The target is a YbaB/EbfC family nucleoid-associated protein from Bacteria candidate phyla.

Target sequence: MFDKIKDLYHLKKQASALQKELSETIIEVTSPDDLIKVEMSCDQKVKSIHIDASYLDPSRQENLELQLKNVLASALSQSQQVAANKMKEMGGLEGLMGGM

Starting nanobody, numbered sequentially along the chain: QVQLVESGGGLVQAGGSLRLACIASGRTSSIYVMAWFRQAPGKEREFVAAIRWTFGRPYYGESVKGRFTISRDNAKNTVYLQMNRLKPEDTAVYFCAAADYKYVNYSRPEDYDFWGQGTQVTVSS

The predicted pose of the binder on its target:
């Protein structure tokens, strides 16, 4: 009984530490045309977006929408890669599941 | 290849203000993040503030949020720390740090590759 309670407590602490690490790890991703930039934490939260003022021209709306889709997709993909790498560094799934 | 030099430290009374500056030189085009850390005697280094070199919002340690403001002047390769409403517990050596890597845990000293020598800030009651 006490060993199972200790094991659950340690697993919960490890998961909390990983979540804290991911929330504090920030990436910057840029659209292919270099005119849109996204700052995202690796728990997949968008922190800021920069759009070049040249995109405030109404004639450029379709290009803006395309580049924004691309940069957001890239940010999500890169944040997932960083999260996977950090999970491995912290003992990965083996550590979270209590050893194998 | 990156040198960081802090300035602006000194003695100030509680409730007062100081502005620190950190001038970067060398291969500054490789910098992604600049940060301030502080270390009081007998304590571990504490994260104070960080800012990305290109864009984005600053990040602050919980103990300084609302009182300190980090800013940058990329033309001068300089990062500033405006410290308002200073308290005796803000007394420490303040270090400037820089990271040349795209992703950074901003509060983790091990993620920063370059460090200044530090500047002393002393807040008297």
């Amino acid at each position: 009984m006490f060993d199972k309670i200790k094991d659950l407590y340690h697993l919960k602490k490890q998961a909390s530490a990983l979540q804290k690490e991911l929330s504090e790890t920030i990436i910057e991703v840029t659209s292919p045309d270099d005119l849109i930039k996204v700052e995202m934490s690796c728990d997949q939260k968008v922190k800021s977006i920069h759009i070049d003022a040249s995109y405030l021209d109404p004639s450029r709306q379709e290009n803006l929408e395309l580049q924004l889709k691309n940069v957001l997709a890239s940010a999500l993909s890169q944040s997932q890669q960083v999260a996977a790498n950090k999970m491995k560094e912290m003992g990965g799934l083996e550590g979270l599941m209590g050893g194998m | 290849q990156v040198q960081l030099v802090e300035s602006g430290g000194g003695l100030v009374q509680a409730g007062g203000s100081l502005r620190l500056a950190c001038i970067a030189s060398g291969r500054t085009s490789s910098i992604y993040v600049m940060a301030w850390f502080r270390q009081a005697p007998g304590k571990e280094r504490e994260f104070v503030a960080a800012i990305r070199w290109t864009f984005g919002r600053p990040y602050y340690g919980e103990s300084v949020k609302g009182r300190f403001t980090i800013s940058r002047d990329n033309a001068k390769n300089t990062v500033y720390l405006q410290m308002n409403r200073l308290k005796p517990e803000d007394t420490a050596v303040y270090f400037c740090a820089a990271a040349d890597y795209k992703y950074v845990n901003y509060s983790r000293p091990e993620d920063y590759d370059f460090w200044g020598q530090g500047t002393q800030v002393t807040v008297s009651s």

However plausible they look, all the structures and binding effects here are computed and have not been measured.

Does the F55D variant retain, exceed or fall short of the predicted binding of the starting design?

Result: It falls short. The binder's Phe55, in CDR2, lies against the target's strand residues Glu28, Lys37, Val38, Glu39 and His50. With aspartate there, no reliable pose emerges. Losing a broad ring and placing a negative charge near two glutamates could both contribute. The starting design remains the incumbent, the best so far.

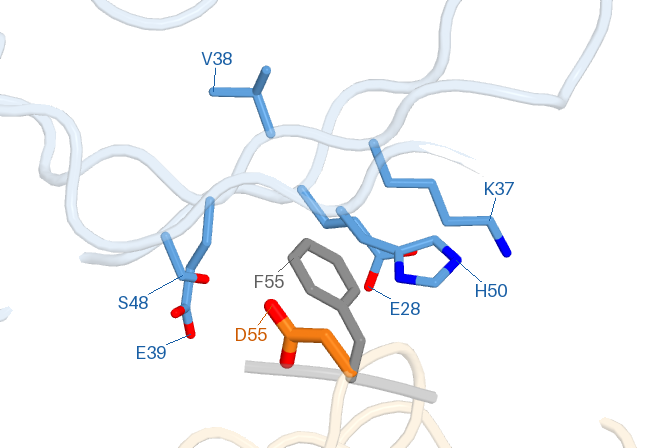
F55D laid onto the earlier design's pose, with the old side chain in gray, the new one in orange and target residues, including Glu28, Lys37, Glu39 and His50, in blue. The close-ups each come from a single predicted structure, whose polar contacts are dashed; some don't hold up in repeat predictions, and the text doesn't count them.

Were the binder to carry Y106A, how would it fare against the incumbent?

Result: Likely on par, though the variant's pose is uncertain. In CDR3, the binder's Tyr106 rests on the target's Ile26 and makes a backbone-to-backbone hydrogen bond with Glu24. Alanine could keep that bond, which may explain the tolerance, but its contacts cannot be read with confidence. Tyr106 stays.

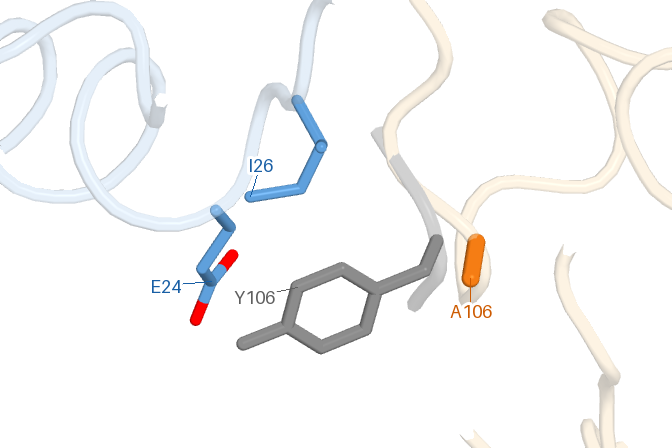
Y106A beside the target's Glu24 and Ile26.

Does N105F leave the binder's predicted affinity intact?

Result: No, it drops. The binder's Asn105, also in CDR3, hydrogen-bonds to Glu21 and sits against Glu24, both in a target helix. The phenylalanine variant has no dependable pose. A large ring that cannot donate a hydrogen bond seems poorly suited to this acidic spot, and the mutation is dropped.

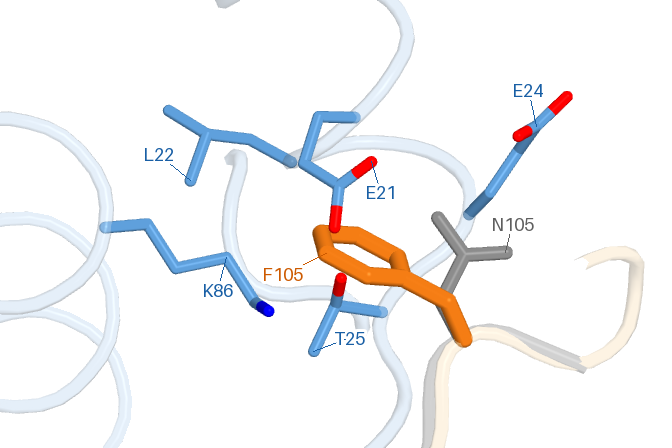
N105F laid onto the earlier design's pose, near the target's Glu21, Glu24 and Thr25.

Is modelled binding worse or better with F55A?

Result: Worse. Alanine removes the ring that spans the target's strands from Glu28 to His50, and again the complex cannot be placed with confidence. Since alanine is neutral, charge alone is unlikely to explain the earlier aspartate result. The common factor appears to be lost hydrophobic bulk, and Phe55 is kept.

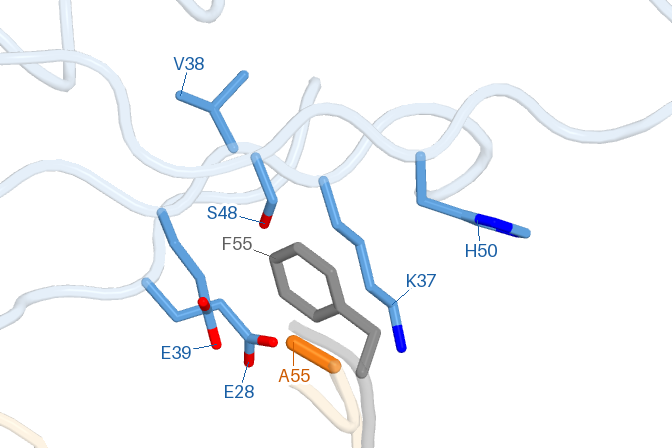
F55A with the target's Glu28, Lys37, Val38, Glu39 and His50.

Good or bad for predicted binding: N105D?

Result: Bad. Aspartate has almost the shape of asparagine, but it replaces the hydrogen-bond donor with a negative charge. Next to the target's Glu21 and Glu24, that plausibly turns attraction into repulsion. No trustworthy pose is found, and the incumbent stands.

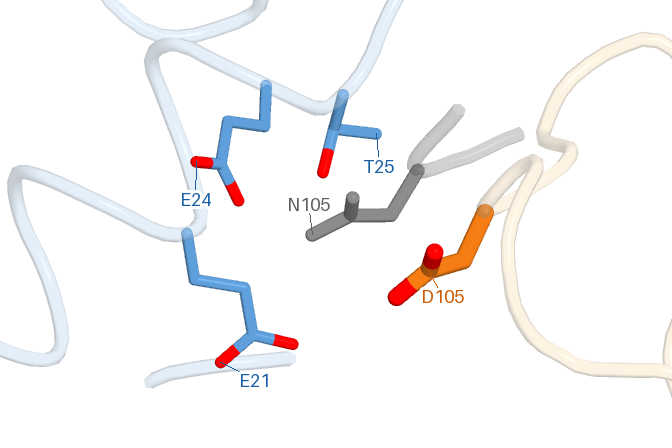
N105D near the target's Glu21, Glu24 and Thr25.

Is R52E predicted to make this a better binder?

Result: No, a worse one. The binder's Arg52, in CDR2, forms a salt bridge with the target's Glu39, hydrogen-bonds to the backbone of Ile26, and leans on Ile26 and Glu28. The glutamate variant yields no clear pose. A negative charge beside Glu28 and Glu39 is a likely cause, although a charge reversal cannot show whether arginine itself is needed. The mutation is discarded.

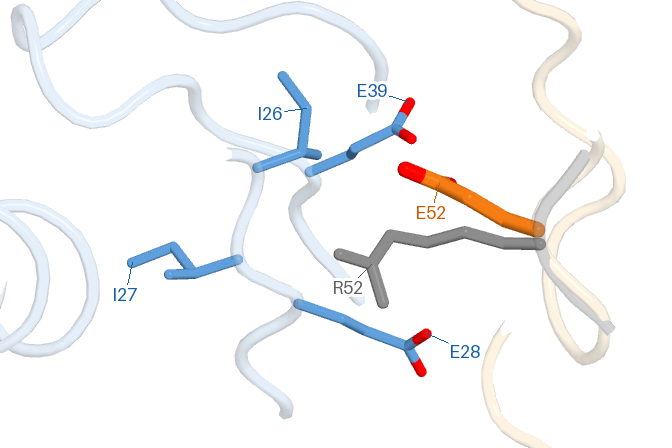
R52E laid onto the earlier design's pose, among the target's Ile26, Glu28 and Glu39.

Does the V33M variant match, exceed or fall short of the incumbent's computed binding?

Result: It exceeds it. The binder's Val33, in CDR1, has no consistent contact with the target, while the longer methionine just grazes Ile26. Elsewhere, the binder's Arg57 settles against the target's Lys47, and Arg52 loses its hydrogen bond to the Ile26 backbone. So light a touch hardly explains the gain by itself, and the shifts in CDR2 may contribute. V33M is carried forward as the new incumbent.

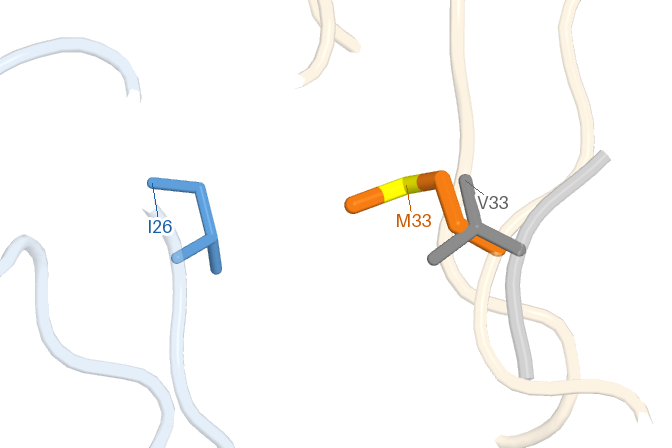
V33M beside the target's Ile26.

With F55L, how would the binder fare relative to the incumbent?

Result: Probably about as well. In the incumbent, Phe55 covers the target's Glu28, Lys37, Val38, Glu39, Ser48 and His50, whereas leucine reaches only Glu39 and His50. The binder's Arg52 now lies against Glu39, and Arg57 loses a backbone hydrogen bond to it. Taken with the alanine and aspartate variants, this suggests that a sizeable hydrophobic side chain matters more than an aromatic one. With no gain, Phe55 stays.

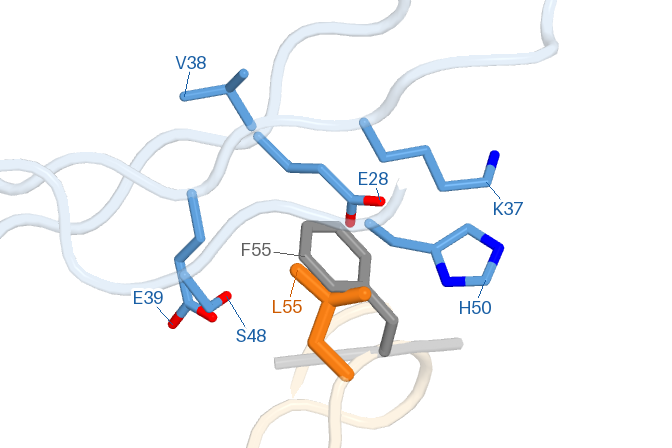
F55L with the target's Glu28, Lys37, Glu39 and His50.

Does predicted affinity stay intact with N105K?

Result: No, it drops sharply. Lysine might seem a natural partner for the target's Glu21 and Glu24, which Asn105 touches, yet the variant has no reliable pose. Aromatic, acidic and basic replacements have all done worse here. The site probably needs the particular fit of a small, neutral hydrogen-bond donor, so Asn105 is retained.

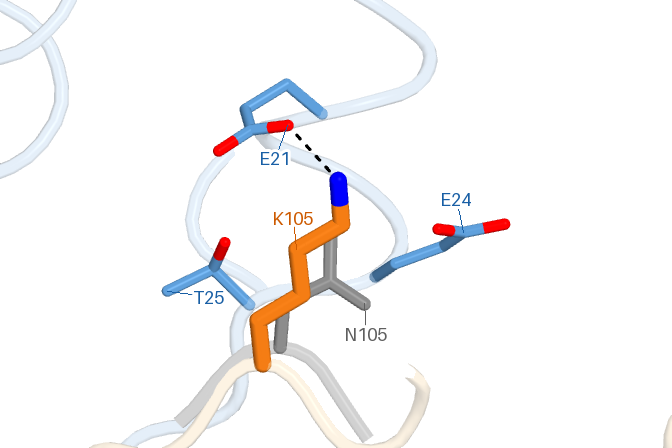
N105K near the target's Glu21, Glu24 and Thr25.

Is binding expected to be worse or better with R52S?

Result: Much better. In the incumbent, the binder's Arg52 forms a salt bridge with the target's Glu28. Serine gives that up and hydrogen-bonds to Glu39, and several binder residues move closer to the target. Met33 now rests properly on Ile26, Lys102 makes a backbone-to-backbone hydrogen bond with Glu28, and Arg57 trades its backbone hydrogen bond to Glu39 for a bond to the backbone of Lys47.

One reading is that arginine crowds the interface, while serine makes room without bringing glutamate's negative charge. Serine is tested only alongside Met33, so the benefit may depend on that pairing. The incumbent now carries V33M and R52S.

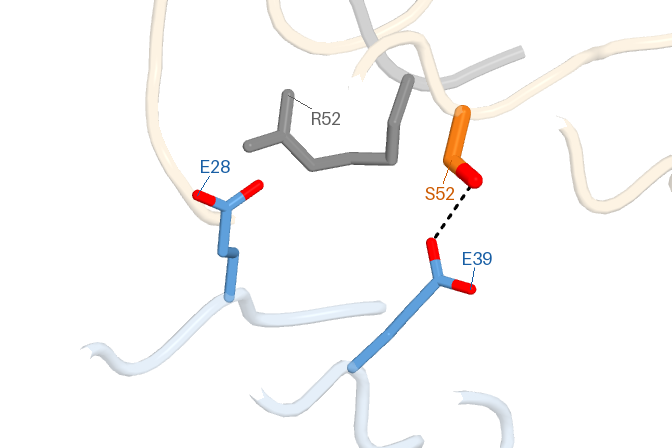
R52S with the target's Glu28 and Glu39.

Good or bad for modelled binding: K102T?

Result: Neither. The binder's Lys102, in CDR3, engages the target's Glu28 through a backbone hydrogen bond, a salt bridge and packing, but it also lies near the like charge of Lys37. Threonine only brushes Ile26, Ile27 and Glu28, while the binder's Arg57 gains contact with Glu39. Relief from repulsion and the new contact may offset what is lost. Lys102 remains.

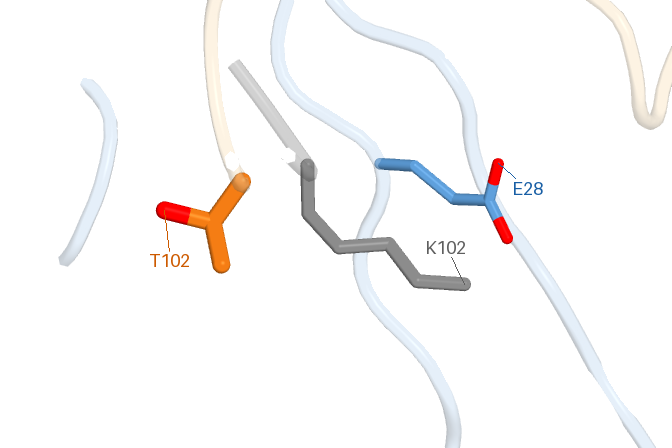
K102T beside the target's Glu28.

Does Y103I make this a better binder in the predictions?

Result: Yes, it does. In the incumbent, the CDR3 residue Tyr103 lies on the target's Thr25 and Ile27. Isoleucine keeps Ile27, leaves Thr25 and reaches Val82 on a target helix, and the binder's Arg57 gains contact with Glu39. A compact, branched hydrophobe plausibly fits Ile27 and Val82 better than a ring with a polar tip. Y103I joins V33M and R52S in the incumbent.

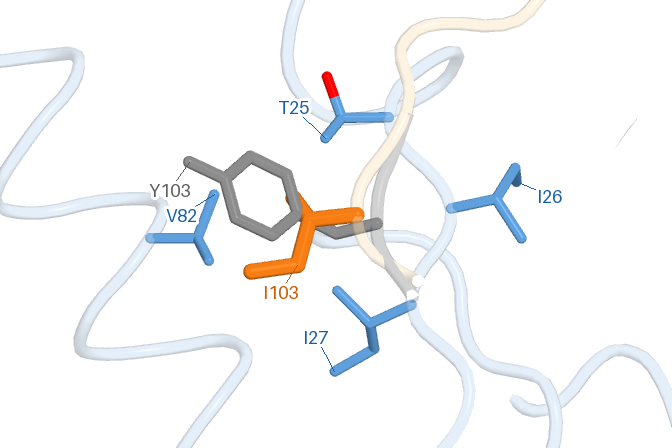
Y103I among the target's Thr25, Ile26, Ile27 and Val82.

With Ile103 in place, does K102T retain, exceed or fall short of the incumbent's predicted binding?

Result: It retains it. Threonine loses lysine's salt bridge and packing with the target's Glu28, but this time keeps the backbone-to-backbone hydrogen bond. Two even outcomes on different backgrounds suggest that the salt bridge adds little overall. The incumbent is unchanged.

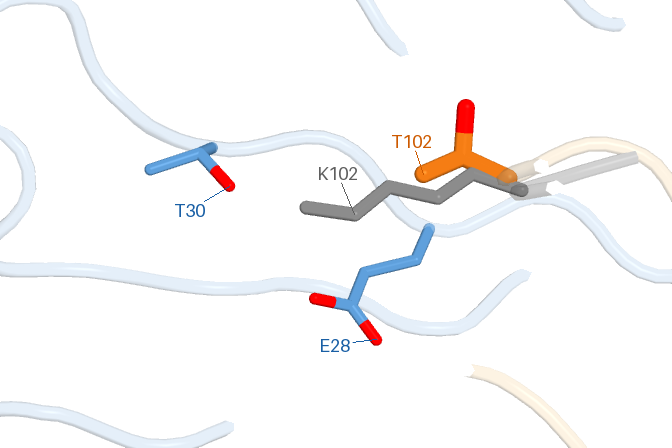
K102T near the target's Glu28 and Thr30.

Were the binder to carry R57T, how would it compare with the incumbent?

Result: Likely level with it. The binder's Arg57, in CDR2, lies against the target's Glu39 and Lys47 and hydrogen-bonds to the Lys47 backbone, at the price of bringing two positive charges together. Threonine gives up Lys47, but still touches Glu39 and adds a hydrogen bond to it. The exchange appears to balance, and Arg57 is kept.

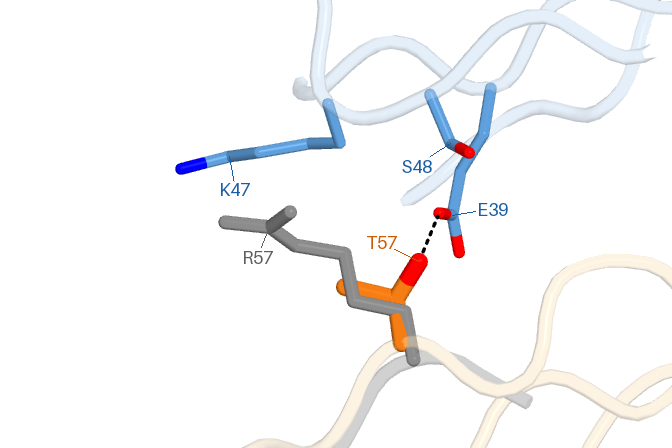
R57T with the target's Glu39, Lys47 and Ser48.

Does Y32T leave the computed affinity intact?

Result: Yes, it is intact. The CDR1 residue Tyr32 rests on the target's Glu28, which threonine scarcely reaches. The binder's Thr54 picks up packing against Glu28 as Lys102 loses it, and Asn105 loses its hydrogen bond to Glu21. That last change suggests this bond alone does not explain why position 105 is so sensitive. The mutation is not adopted.

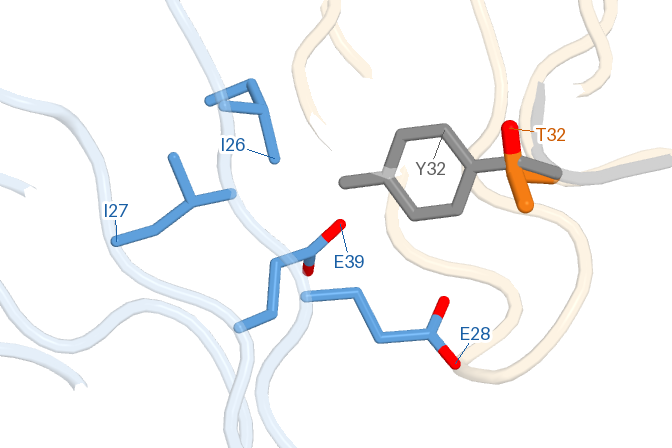
Y32T near the target's Ile26, Ile27, Glu28 and Glu39.

Is predicted binding worse or better with T54R?

Result: Neither; it is about the same. The binder's Thr54, in CDR2, hydrogen-bonds to the target's Glu28. Arginine forms a salt bridge with Glu28 instead and lies along both it and Lys37. However, the binder's Lys102 loses its own salt bridge and packing with Glu28, and Arg57 loses contact with Glu39. The arginine seems merely to take over a partner already in use, so Thr54 stays.

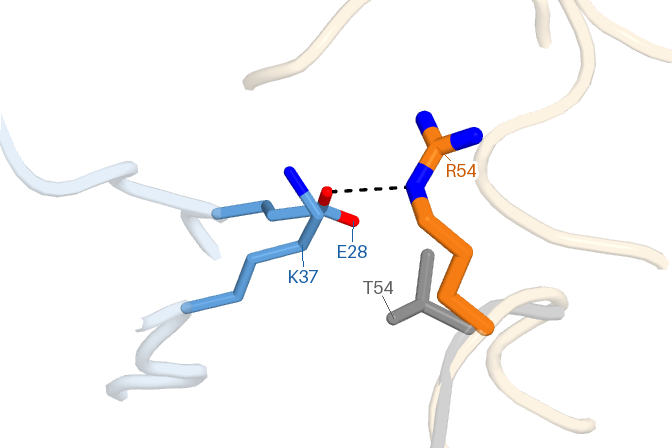
T54R with the target's Glu28 and Lys37.

Good or bad for expected binding: D100T?

Result: Neither good nor bad. At position 100 in the binder's CDR3, neither aspartate nor threonine makes a lasting contact with the target. Removing a negative charge probably matters little when it sits away from the target's glutamates. Asp100 is kept.

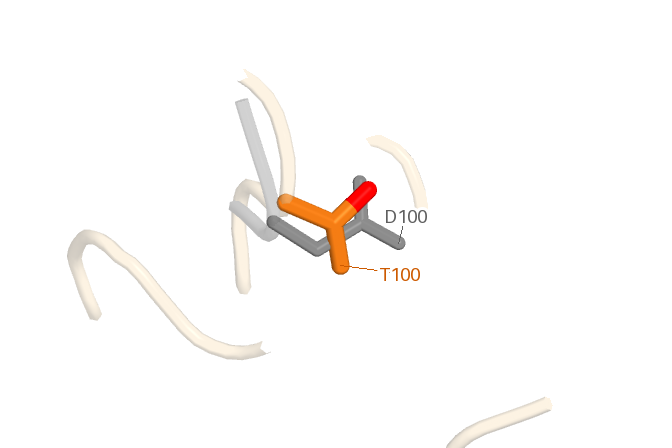
D100T, with no target residue close enough to be drawn.

The best design overall carries V33M, R52S and Y103I. It is predicted to bind far better than the starting nanobody, and its interface is modelled with confidence.

Final sequence: QVQLVESGGGLVQAGGSLRLACIASGRTSSIYMMAWFRQAPGKEREFVAAISWTFGRPYYGESVKGRFTISRDNAKNTVYLQMNRLKPEDTAVYFCAAADYKIVNYSRPEDYDFWGQGTQVTVSS

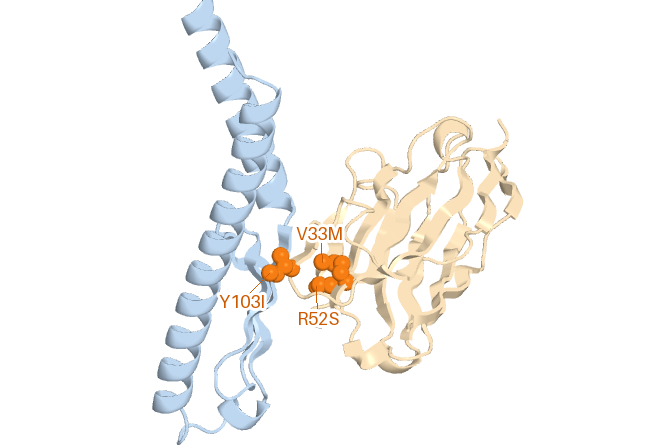
The whole final complex, with the target in pale blue, the binder in pale orange and the side chains that differ from the start as orange spheres.

Against this target, the predictions favor a binder that follows the backbone from Glu24 to Glu28 and covers the nearby hydrophobic groups. The binder's Lys102, Val104 and Tyr106 make backbone hydrogen bonds with the target's Glu28, Ile26 and Glu24, respectively. Binder position 33 does well with a methionine reaching Ile26, and position 103 with an isoleucine against Ile27 and Val82. Position 55 needs a sizeable hydrophobe, phenylalanine or leucine, over Glu39 and His50.

The target's glutamates appear best served by well-fitted polar groups, notably the binder's Ser52 at Glu39 and Asn105 at Glu21 and Glu24. Hydrogen bonds from Thr54, Tyr59 and Ser107 and a salt bridge from Arg108 to Glu21 add to this network. Positions 32, 54, 57, 100 and 102 tolerate the replacements tried, as does 106, with less certainty.

The predictions disfavor acidic side chains at binder positions 52, 55 and 105, shrinking position 55 to alanine, and bulky replacements for Asn105. Nor do they reward positive charge for its own sake: even on this glutamate-rich surface, close fit appears to count for more than salt bridges.